Nanobody variants against a helical site on GH02741p1

A surface that mixes hydrocarbon side chains with charged ones asks two things of a binder: to cover the greasy parts closely, and to compensate any polar group it takes out of water. This largely helical site on the insect protein GH02741p1 is such a surface. The structures here are predicted, and every effect comes from comparing computed interfaces, with nothing measured in the laboratory.

The target sequence is MSDTRKDPCKPNACRIQACLTKNHYQEDKCLDVLEAMRQCCLKWHKESLCCSGIDLEKTYLPDASKEKNATGKSNK

The starting binder, a nanobody of 116 residues, is EVQLVESGGGLVQPGRSLTLSCAASGFISGFFIIGWYRQAPGKQRELVAAIFGGGTQSADSVKGRFTISRDNAKNSIYLQMNSLRPEDTALYYCAAFSLREVKMYWGQGTQVTVSS

A model of the two together, with the target as the first chain:
Amino acid sequence: MSDTRKDPCKPNACRIQACLTKNHYQEDKCLDVLEAMRQCCLKWHKESLCCSGIDLEKTYLPDASKEKNATGKSNK
Amino acid sequence: EVQLVESGGGLVQPGRSLTLSCAASGFISGFFIIGWYRQAPGKQRELVAAIFGGGTQSADSVKGRFTISRDNAKNSIYLQMNSLRPEDTALYYCAAFSLREVKMYWGQGTQVTVSS
């Protein structure tokens, strides 16, 4: 089936394309929409063709948010 | 490392057709977005047609006239451009976006000029 309107993560995929266009293809300005796509794919990867090839285990924002307060050792 | 090489551009009269080809040096089936973009003089680069998300997307200005396709065995994508108009005049780029690398790869471009 090729109808992407049933794809729960197609809106996120479209936002990535729009963000790249808006930011003149400066990829590092689109990490938030990439992370939103990963979050959608955590929920829907079995149903969404947009999620093919994504690495669900690696966040797109680890440099900004994860390193500061996501270590379980320091923040418990 | 991915290299993209476009071909098939040229000068054509309004109403005519062209097919652009893009050959890739790496496999293209693993990219999140792969497709065609264009930039006219004095304008920003814009999406023409791309394959992503299990389907395709095209700019409204080319819907019904341009069709993107790919041949994974030849590691290539194509843009069939029908009913060409002078406003389609632009440098056309083949491009691919790697979601894993967060990187957009661009070809060098092929010129399409539509003029009487």
């Amino acid at each position: 089936m090729s109808d992407t309107r049933k794809d729960p993560c197609k809106p996120n995929a479209c936002r990535i394309q729009a963000c790249l266009t808006k930011n003149h293809y400066q990829e590092d300005k689109c990490l938030d929409v990439l992370e939103a796509m990963r979050q959608c794919c955590l929920k829907w990867h079995k149903e969404s063709l947009c999620c093919s090839g994504i690495d669900l285990e690696k966040t797109y924002l680890p440099d900004a948010s994860k390193e500061k307060n996501a270590t379980g050792k320091s923040n418990k | 490392e991915v290299q993209l090489v476009e071909s098939g551009g040229g000068l054509v009269q309004p109403g005519r057709s062209l097919t652009l080809s893009c050959a890739a040096s790496g496999f293209i089936s693993g990219f999140f977005i792969i497709g065609w973009y264009r930039q006219a003089p004095g304008k920003q680069r814009e999406l023409v047609a791309a394959i992503f998300g299990g389907g395709t997307q095209s700019a409204d200005s080319v819907k019904g006239r341009f069709t993107i396709s790919r041949d994974n065995a030849k590691n290539s994508i194509y843009l069939q451009m029908n009913s060409l108009r002078p406003e389609d005049t632009a440098l056309y780029y083949c491009a691919a976006f790697s979601l894993r690398e967060v990187k957009m790869y661009w070809g060098q471009g092929t010129q399409v000029t539509v003029s009487s």

Numbering runs sequentially along each chain, not by an antibody scheme. The nanobody engages the target with all three binding loops, CDR1 to CDR3, and part of its framework. Each mutant is made from the best design so far and compared with it.

We begin with G55L and V102E. Binder Gly55, in CDR2, has no regular partner, while Val102, in CDR3, rests against target Glu27, Leu34 and Tyr60. Predicted binding is weaker. Leu55 reaches target Asp7, Lys10 and Cys50, and Glu102 forms a salt bridge with target Lys58 but retains only Tyr60 of the valine's partners. The lost packing may outweigh these gains, though either change could be responsible.

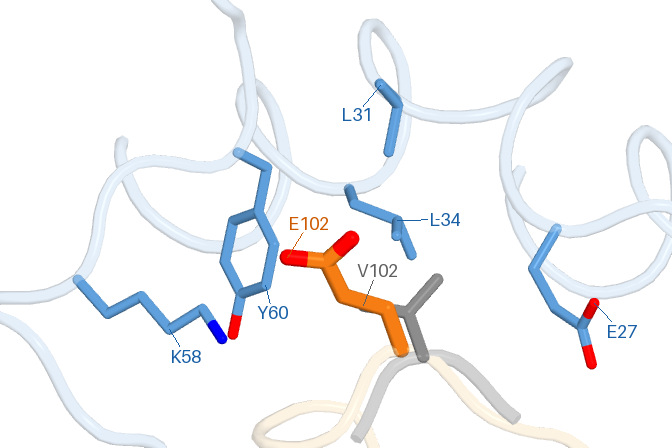
V102E, with the old side chain in gray, the new one in orange, and target Glu27, Leu34, Lys58 and Tyr60 in blue. Each close-up shows one of several predicted models, with close polar atoms joined by dashes; the text follows the consensus of the predictions, so the two can differ.

T56E replaces a CDR2 threonine that has no consistent contact with the target. Predicted binding is essentially unchanged. The glutamate only grazes target Lys10, probably too loosely for the opposite charges to contribute much.

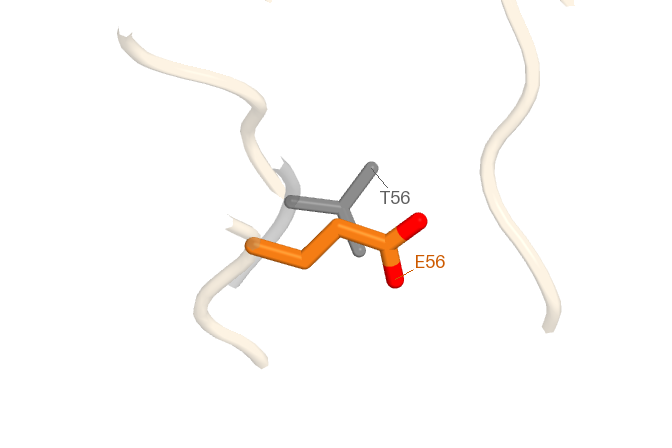
T56E, with no target residue near enough to be drawn.

G53F comes with M104N. Binder Gly53, in CDR2, skims target Asp7, Leu49 and Cys50; Met104, in CDR3, lies against target Tyr25 and hydrogen-bonds through its backbone to Glu27. The pair is predicted to impair binding severely. The mutant cannot be placed reliably on the target, so contacts offer no explanation, although a ring may simply not fit where the glycine sits.

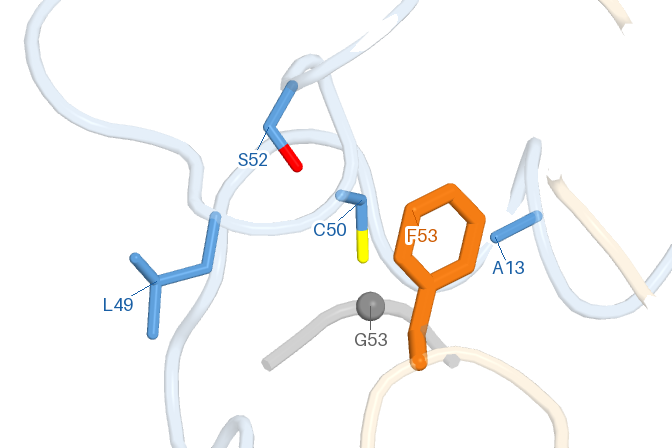
G53F beside target Ala13, Leu49, Cys50 and Ser52.

I33V shortens a CDR1 residue that touches target Gln17, and F97W enlarges a CDR3 ring that meets target Leu20, Glu27 and Leu34. Together they make predicted binding much weaker. Again there is no trustworthy model of the complex. Crowding by the tryptophan and lost packing at position 33 are both plausible.

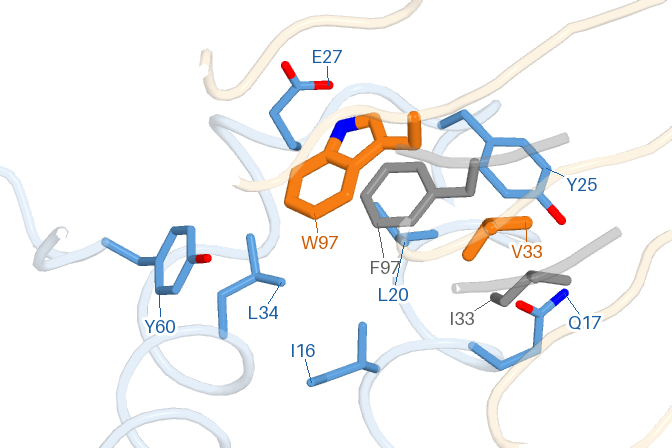
F97W and I33V with target Ile16, Gln17, Leu20, Glu27 and Leu34.

G55R and K103R put arginines at the unengaged Gly55 and at a CDR3 lysine that just brushes target Glu27. Predicted binding stays about level. Arg55 leans on target Lys10, bringing like charges close, and Arg103 remains marginal. Framework Tyr37 loses its hydrogen bond to target Gln17, and binder Phe97 leaves target Glu27. The added packing perhaps offsets these costs.

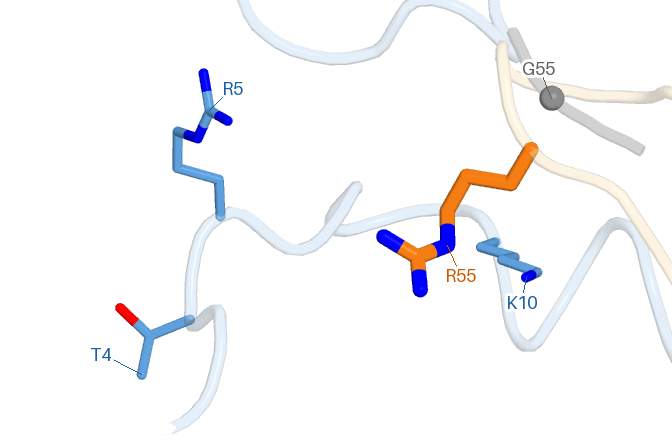
G55R near target Thr4, Arg5 and Lys10.

K103R is then made alone, at the same lysine on the edge of target Glu27. It has little effect on predicted binding. The arginine keeps the positive charge and the glancing contact, which suggests a peripheral position where either base will serve.

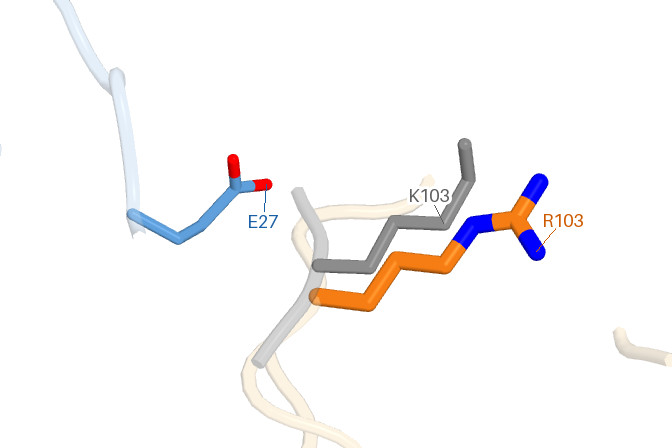
K103R beside target Glu27.

G53V and M104K alter the binder glycine near target Asp7, Leu49 and Cys50 and the methionine on target Tyr25 and Glu27. Predicted binding is far weaker. No dependable arrangement emerges. A branched side chain may crowd position 53, or the lysine may suit the methionine's place poorly, and this mutant cannot separate the two.

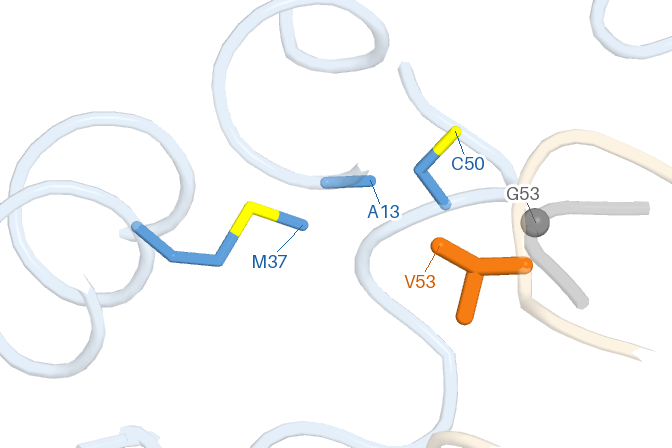
G53V with target Ala13, Met37 and Cys50.

F97M exchanges the CDR3 ring lying on target Leu20, Glu27 and Leu34 for a flexible nonpolar chain. Predicted binding hardly moves. Met97 retains only Leu20, so a hydrophobic contact there may be most of what this position needs to supply. The phenylalanine stays.

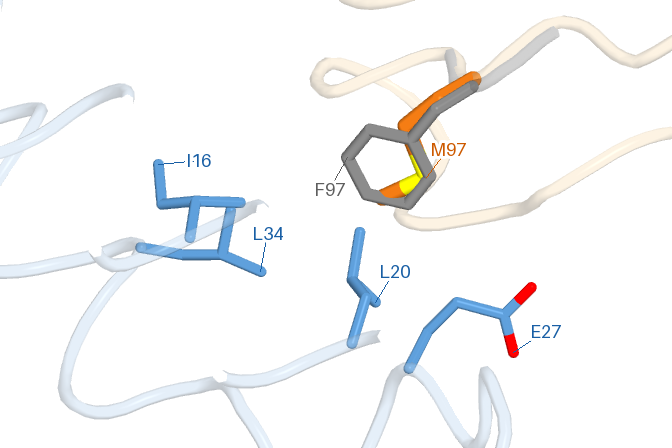
F97M among target Ile16, Leu20, Glu27 and Leu34.

V102Y puts a large aromatic residue where the valine meets target Glu27, Leu34 and Tyr60. The change is predicted to impair binding. The modelled complex is too uncertain to read contacts from, but the tyrosine may exceed the available room. The starting nanobody is still the best design so far.

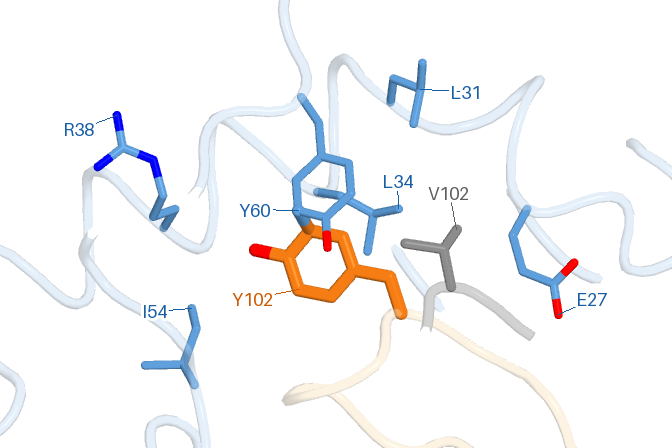
V102Y with target Glu27, Leu31, Leu34 and Tyr60.

F32L changes a CDR1 ring that sits on target Ala13, Ile16 and Met37. Predicted binding is much stronger, and Leu32 is carried forward. The leucine keeps those partners and adds target Cys50. Elsewhere, binder Phe52 gains target Gln17, binder Leu99 gains target Met37, and the backbone of binder Thr56 hydrogen-bonds to target Lys10, although binder Phe97 leaves target Glu27. A smaller, branched hydrocarbon probably fits this nonpolar patch better than a flat ring, letting the other loops settle.

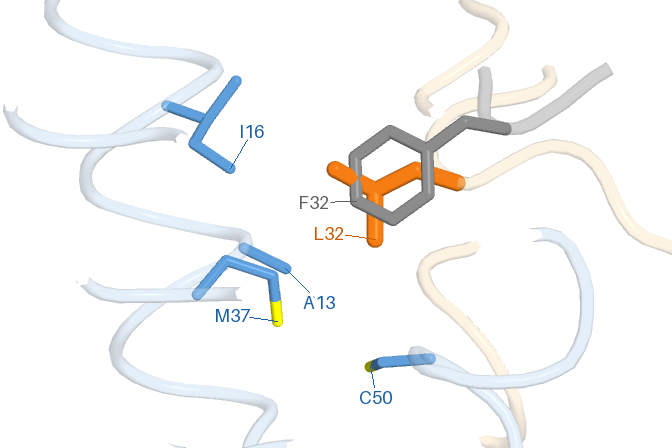
F32L against target Ala13, Ile16, Met37 and Cys50.

On that background come F52R and L99M. Phe52, in CDR2, now covers target Ala13 and Gln17; Leu99, in CDR3, touches target Met37 and Ile54 and makes a backbone hydrogen bond to Tyr60. Predicted binding becomes far weaker. Arg52 hydrogen-bonds to Gln17 but brings its charge close to target Lys10. Met99 spreads onto target Leu34 and Arg38, while binder Leu32 loses target Met37 and Cys50. Repulsion and the disturbance of Leu32 could both contribute.

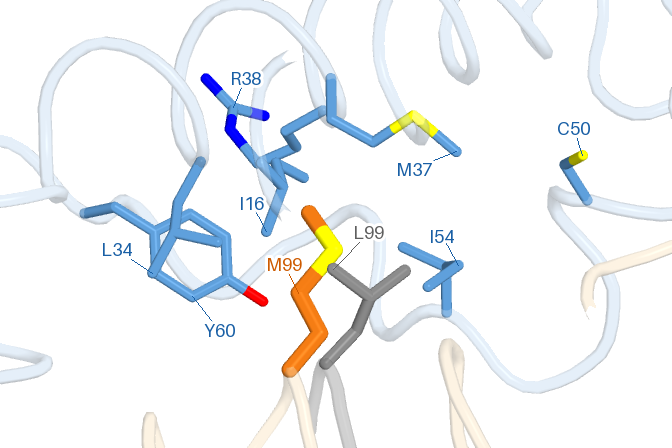
L99M with target Leu34, Met37, Arg38, Ile54 and Tyr60.

V102N and M104H make CDR3 more polar, replacing the valine on target Glu27, Leu34 and Tyr60 and the methionine on target Tyr25. This mutant has weaker predicted binding. His104 keeps the backbone bond to Glu27, adds a side-chain hydrogen bond to it and reaches target Leu20. However, Asn102 lets go of Tyr60, and binder Thr56 loses its bond to target Lys10. The new bond may not repay the cost of stripping water from polar groups.

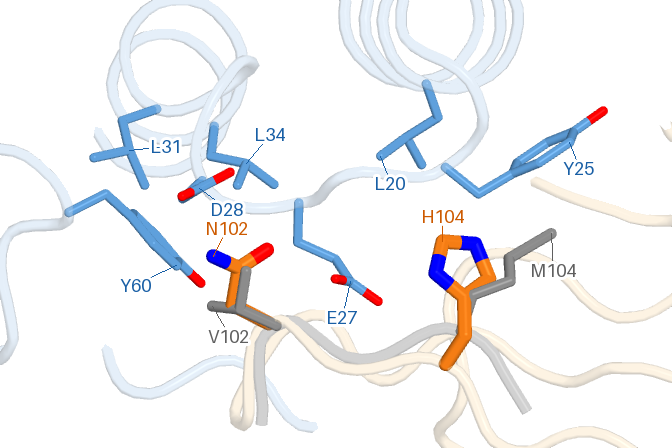
V102N and M104H with target Leu20, Tyr25, Glu27, Leu34 and Tyr60.

G30R alters a CDR1 glycine whose main chain hydrogen-bonds to that of the target's own Gly53. It is predicted to impair binding. That bond disappears, and the arginine makes only faint contact with target Ser52. Glycine may permit a backbone shape here that other residues adopt less easily.

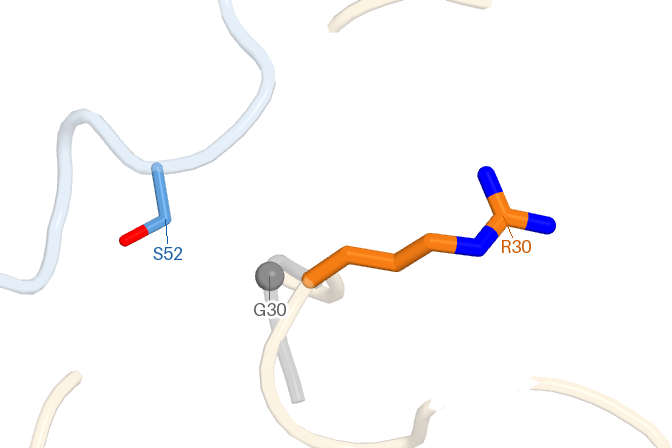
G30R beside target Ser52.

G30N changes the same glycine, together with L32Y at the leucine seated on target Ala13, Ile16, Met37 and Cys50. The result is much weaker predicted binding. Asn30 finds no lasting partner. Tyr32 hydrogen-bonds to the backbone of Cys50 and touches target Ile54, but gives up the leucine's packing, and binder Ile33 and Phe52 both lose target Gln17. The large polar ring probably fits the patch poorly, though losing Gly30 may share the blame.

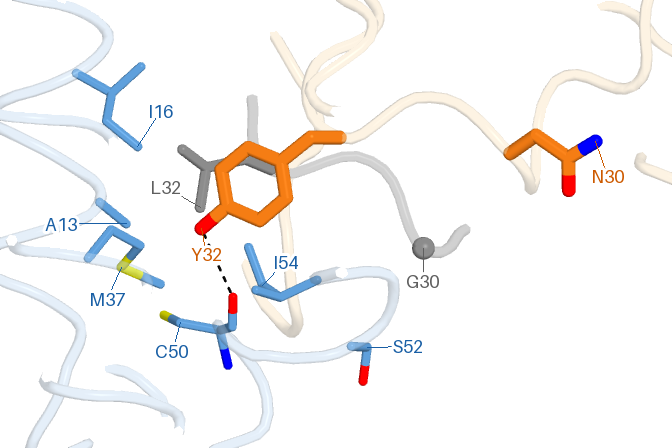
L32Y and G30N with target Ala13, Ile16, Met37, Cys50 and Ile54.

G55S and Q57E both lie in CDR2, where Gly55 has no settled contact and Gln57 lightly touches target Cys14. The pair is predicted to improve binding, and both changes join Leu32 in the best design so far. Ser55 hydrogen-bonds to target Lys10, while Glu57 lies against Lys10 and Cys14 and forms a salt bridge with the lysine. Offering that positive charge a hydroxyl and a carboxylate is the likely benefit.

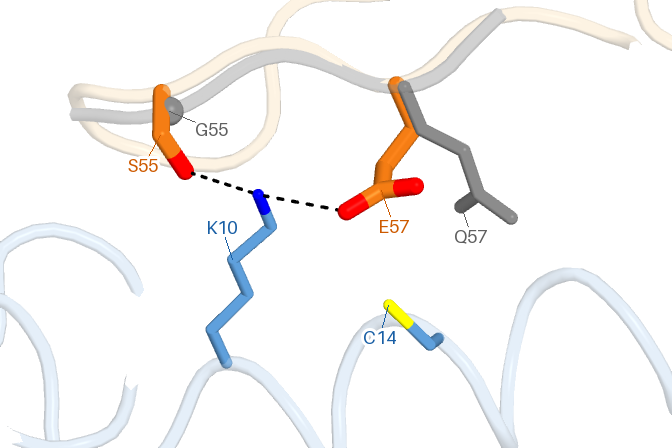
Q57E and G55S with target Lys10 and Cys14.

F52M and M104Y remove a ring at one position and add one at another. Phe52 at this stage contacts target Ala13, Cys14 and Gln17, and Met104 still rests on target Tyr25. Predicted binding comes out weaker. Both new residues keep the old partners, with Met52 adding target Lys10 and Tyr104 adding target Leu20. But binder Gly30 loses its bond to target Gly53, and binder Phe97 loses target Ile16, so the local gains may come at the expense of the overall fit.

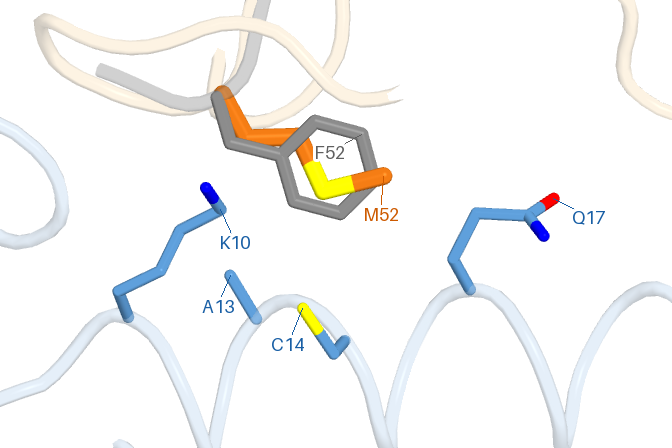
F52M with target Lys10, Ala13, Cys14 and Gln17.

G53D places an acid at the binder glycine that now skims target Leu49 and Cys50. This is predicted to impair binding greatly. Asp53 presses against target Cys50 and Asp7, bringing negative charges together, and framework Arg45 loses its backbone hydrogen bond to target Tyr25. Repulsion probably contributes, but since the mutants carrying phenylalanine or valine here also fare badly, lack of room may be the common cause.

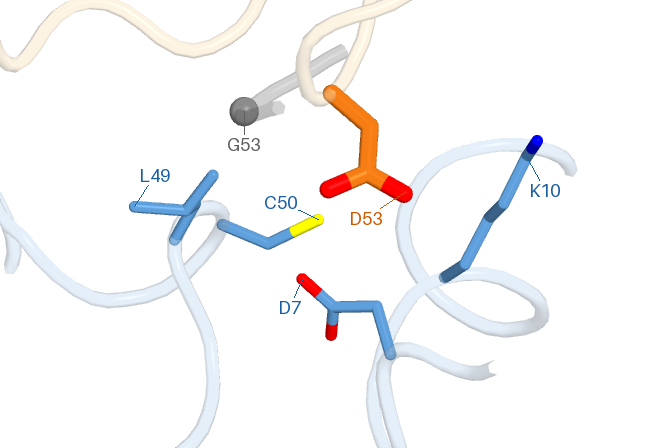
G53D with target Asp7, Lys10, Leu49 and Cys50.

E57L substitutes a hydrocarbon for the glutamate that pairs with target Lys10 and touches Cys14. Predicted binding is weaker, so Glu57 stays. The leucine makes no persistent contact, which supports the idea that charge attraction is what holds this side chain against the target.

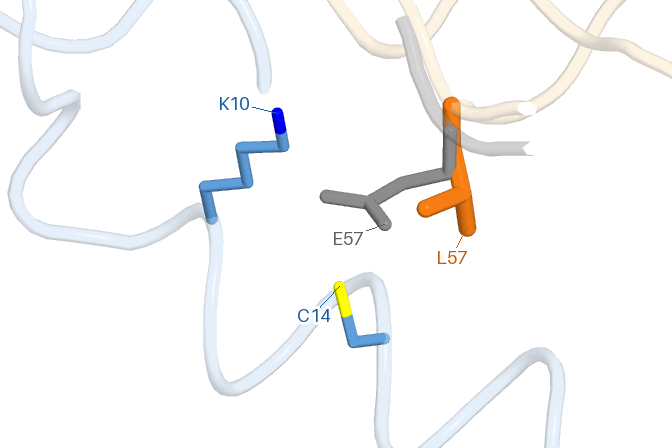
E57L with target Lys10 and Cys14.

F52I and L99T introduce smaller, beta-branched residues. Phe52 covers target Ala13, Cys14 and Gln17, while Leu99 meets target Met37 and Ile54 and bonds through its backbone to Tyr60. Predicted binding is stronger, and both changes are kept. Ile52 contacts target Lys10, Ala13 and Gln17 and makes a backbone hydrogen bond to the lysine. Thr99 lies on target Leu34 and Ile54, retains the Tyr60 bond and hydrogen-bonds to the backbone of target Gly53, which binder Gly30 releases. Compact packing with added hydrogen bonds may explain the gain, but neither change can be credited alone.

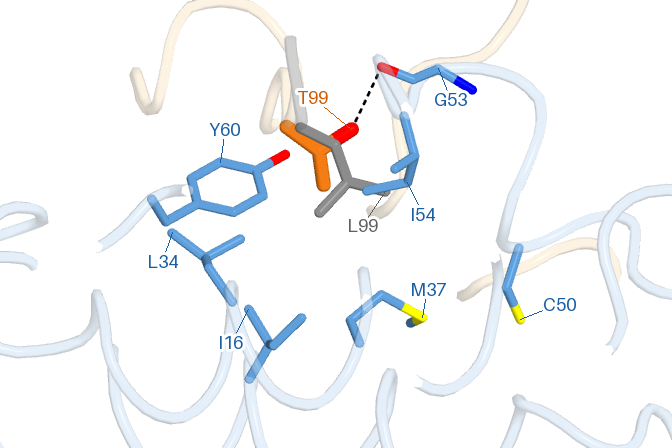
L99T with target Leu34, Met37, Gly53, Ile54 and Tyr60.

The best design overall carries F32L, F52I, G55S, Q57E and L99T. Its predicted binding is far stronger than that of the start, and its interface is modelled with confidence.

Its sequence is EVQLVESGGGLVQPGRSLTLSCAASGFISGFLIIGWYRQAPGKQRELVAAIIGGSTESADSVKGRFTISRDNAKNSIYLQMNSLRPEDTALYYCAAFSTREVKMYWGQGTQVTVSS

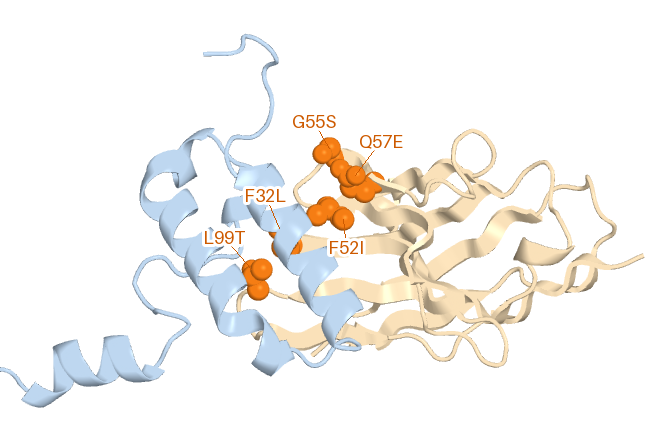
The whole final complex, with the target in pale blue, the binder in pale orange and the side chains that differ from the start as orange spheres.

For this target, the predictions favor compact side chains on the nonpolar surface and complementary polar groups beside it. The clearest preference is for leucine over an aromatic ring at binder position 32, against target Ala13, Ile16, Met37 and Cys50. Around target Lys10 they favor an acid at 57, accompanied by serine at 55. Isoleucine at 52 and threonine at 99 are favored as a pair, combining packing with hydrogen bonds that involve the main chain.

The rest of the modelled interface relies on a hydrophobic residue at 97, phenylalanine or methionine, against target Leu20, and on a small nonpolar one at 102 against target Glu27, Leu34 and Tyr60. Binder Met104 and framework Tyr37, Arg45 and Trp106 gather around target Tyr25, while binder Ile33, Tyr37 and Leu47 hold target Gln17, although the framework contacts are untested. Positions 56 and 103 seem indifferent to the changes tried.

The predictions argue against replacing binder Gly53 or Gly30, putting tyrosine at 102, or exchanging the acid at 57 for leucine. With less certainty, because the evidence comes from paired changes, they also disfavor a positive charge at 52, tryptophan at 97, polar residues at 102 and substitutes for Met104. A side chain that touches more of the target is not necessarily favored, particularly when contacts elsewhere are lost.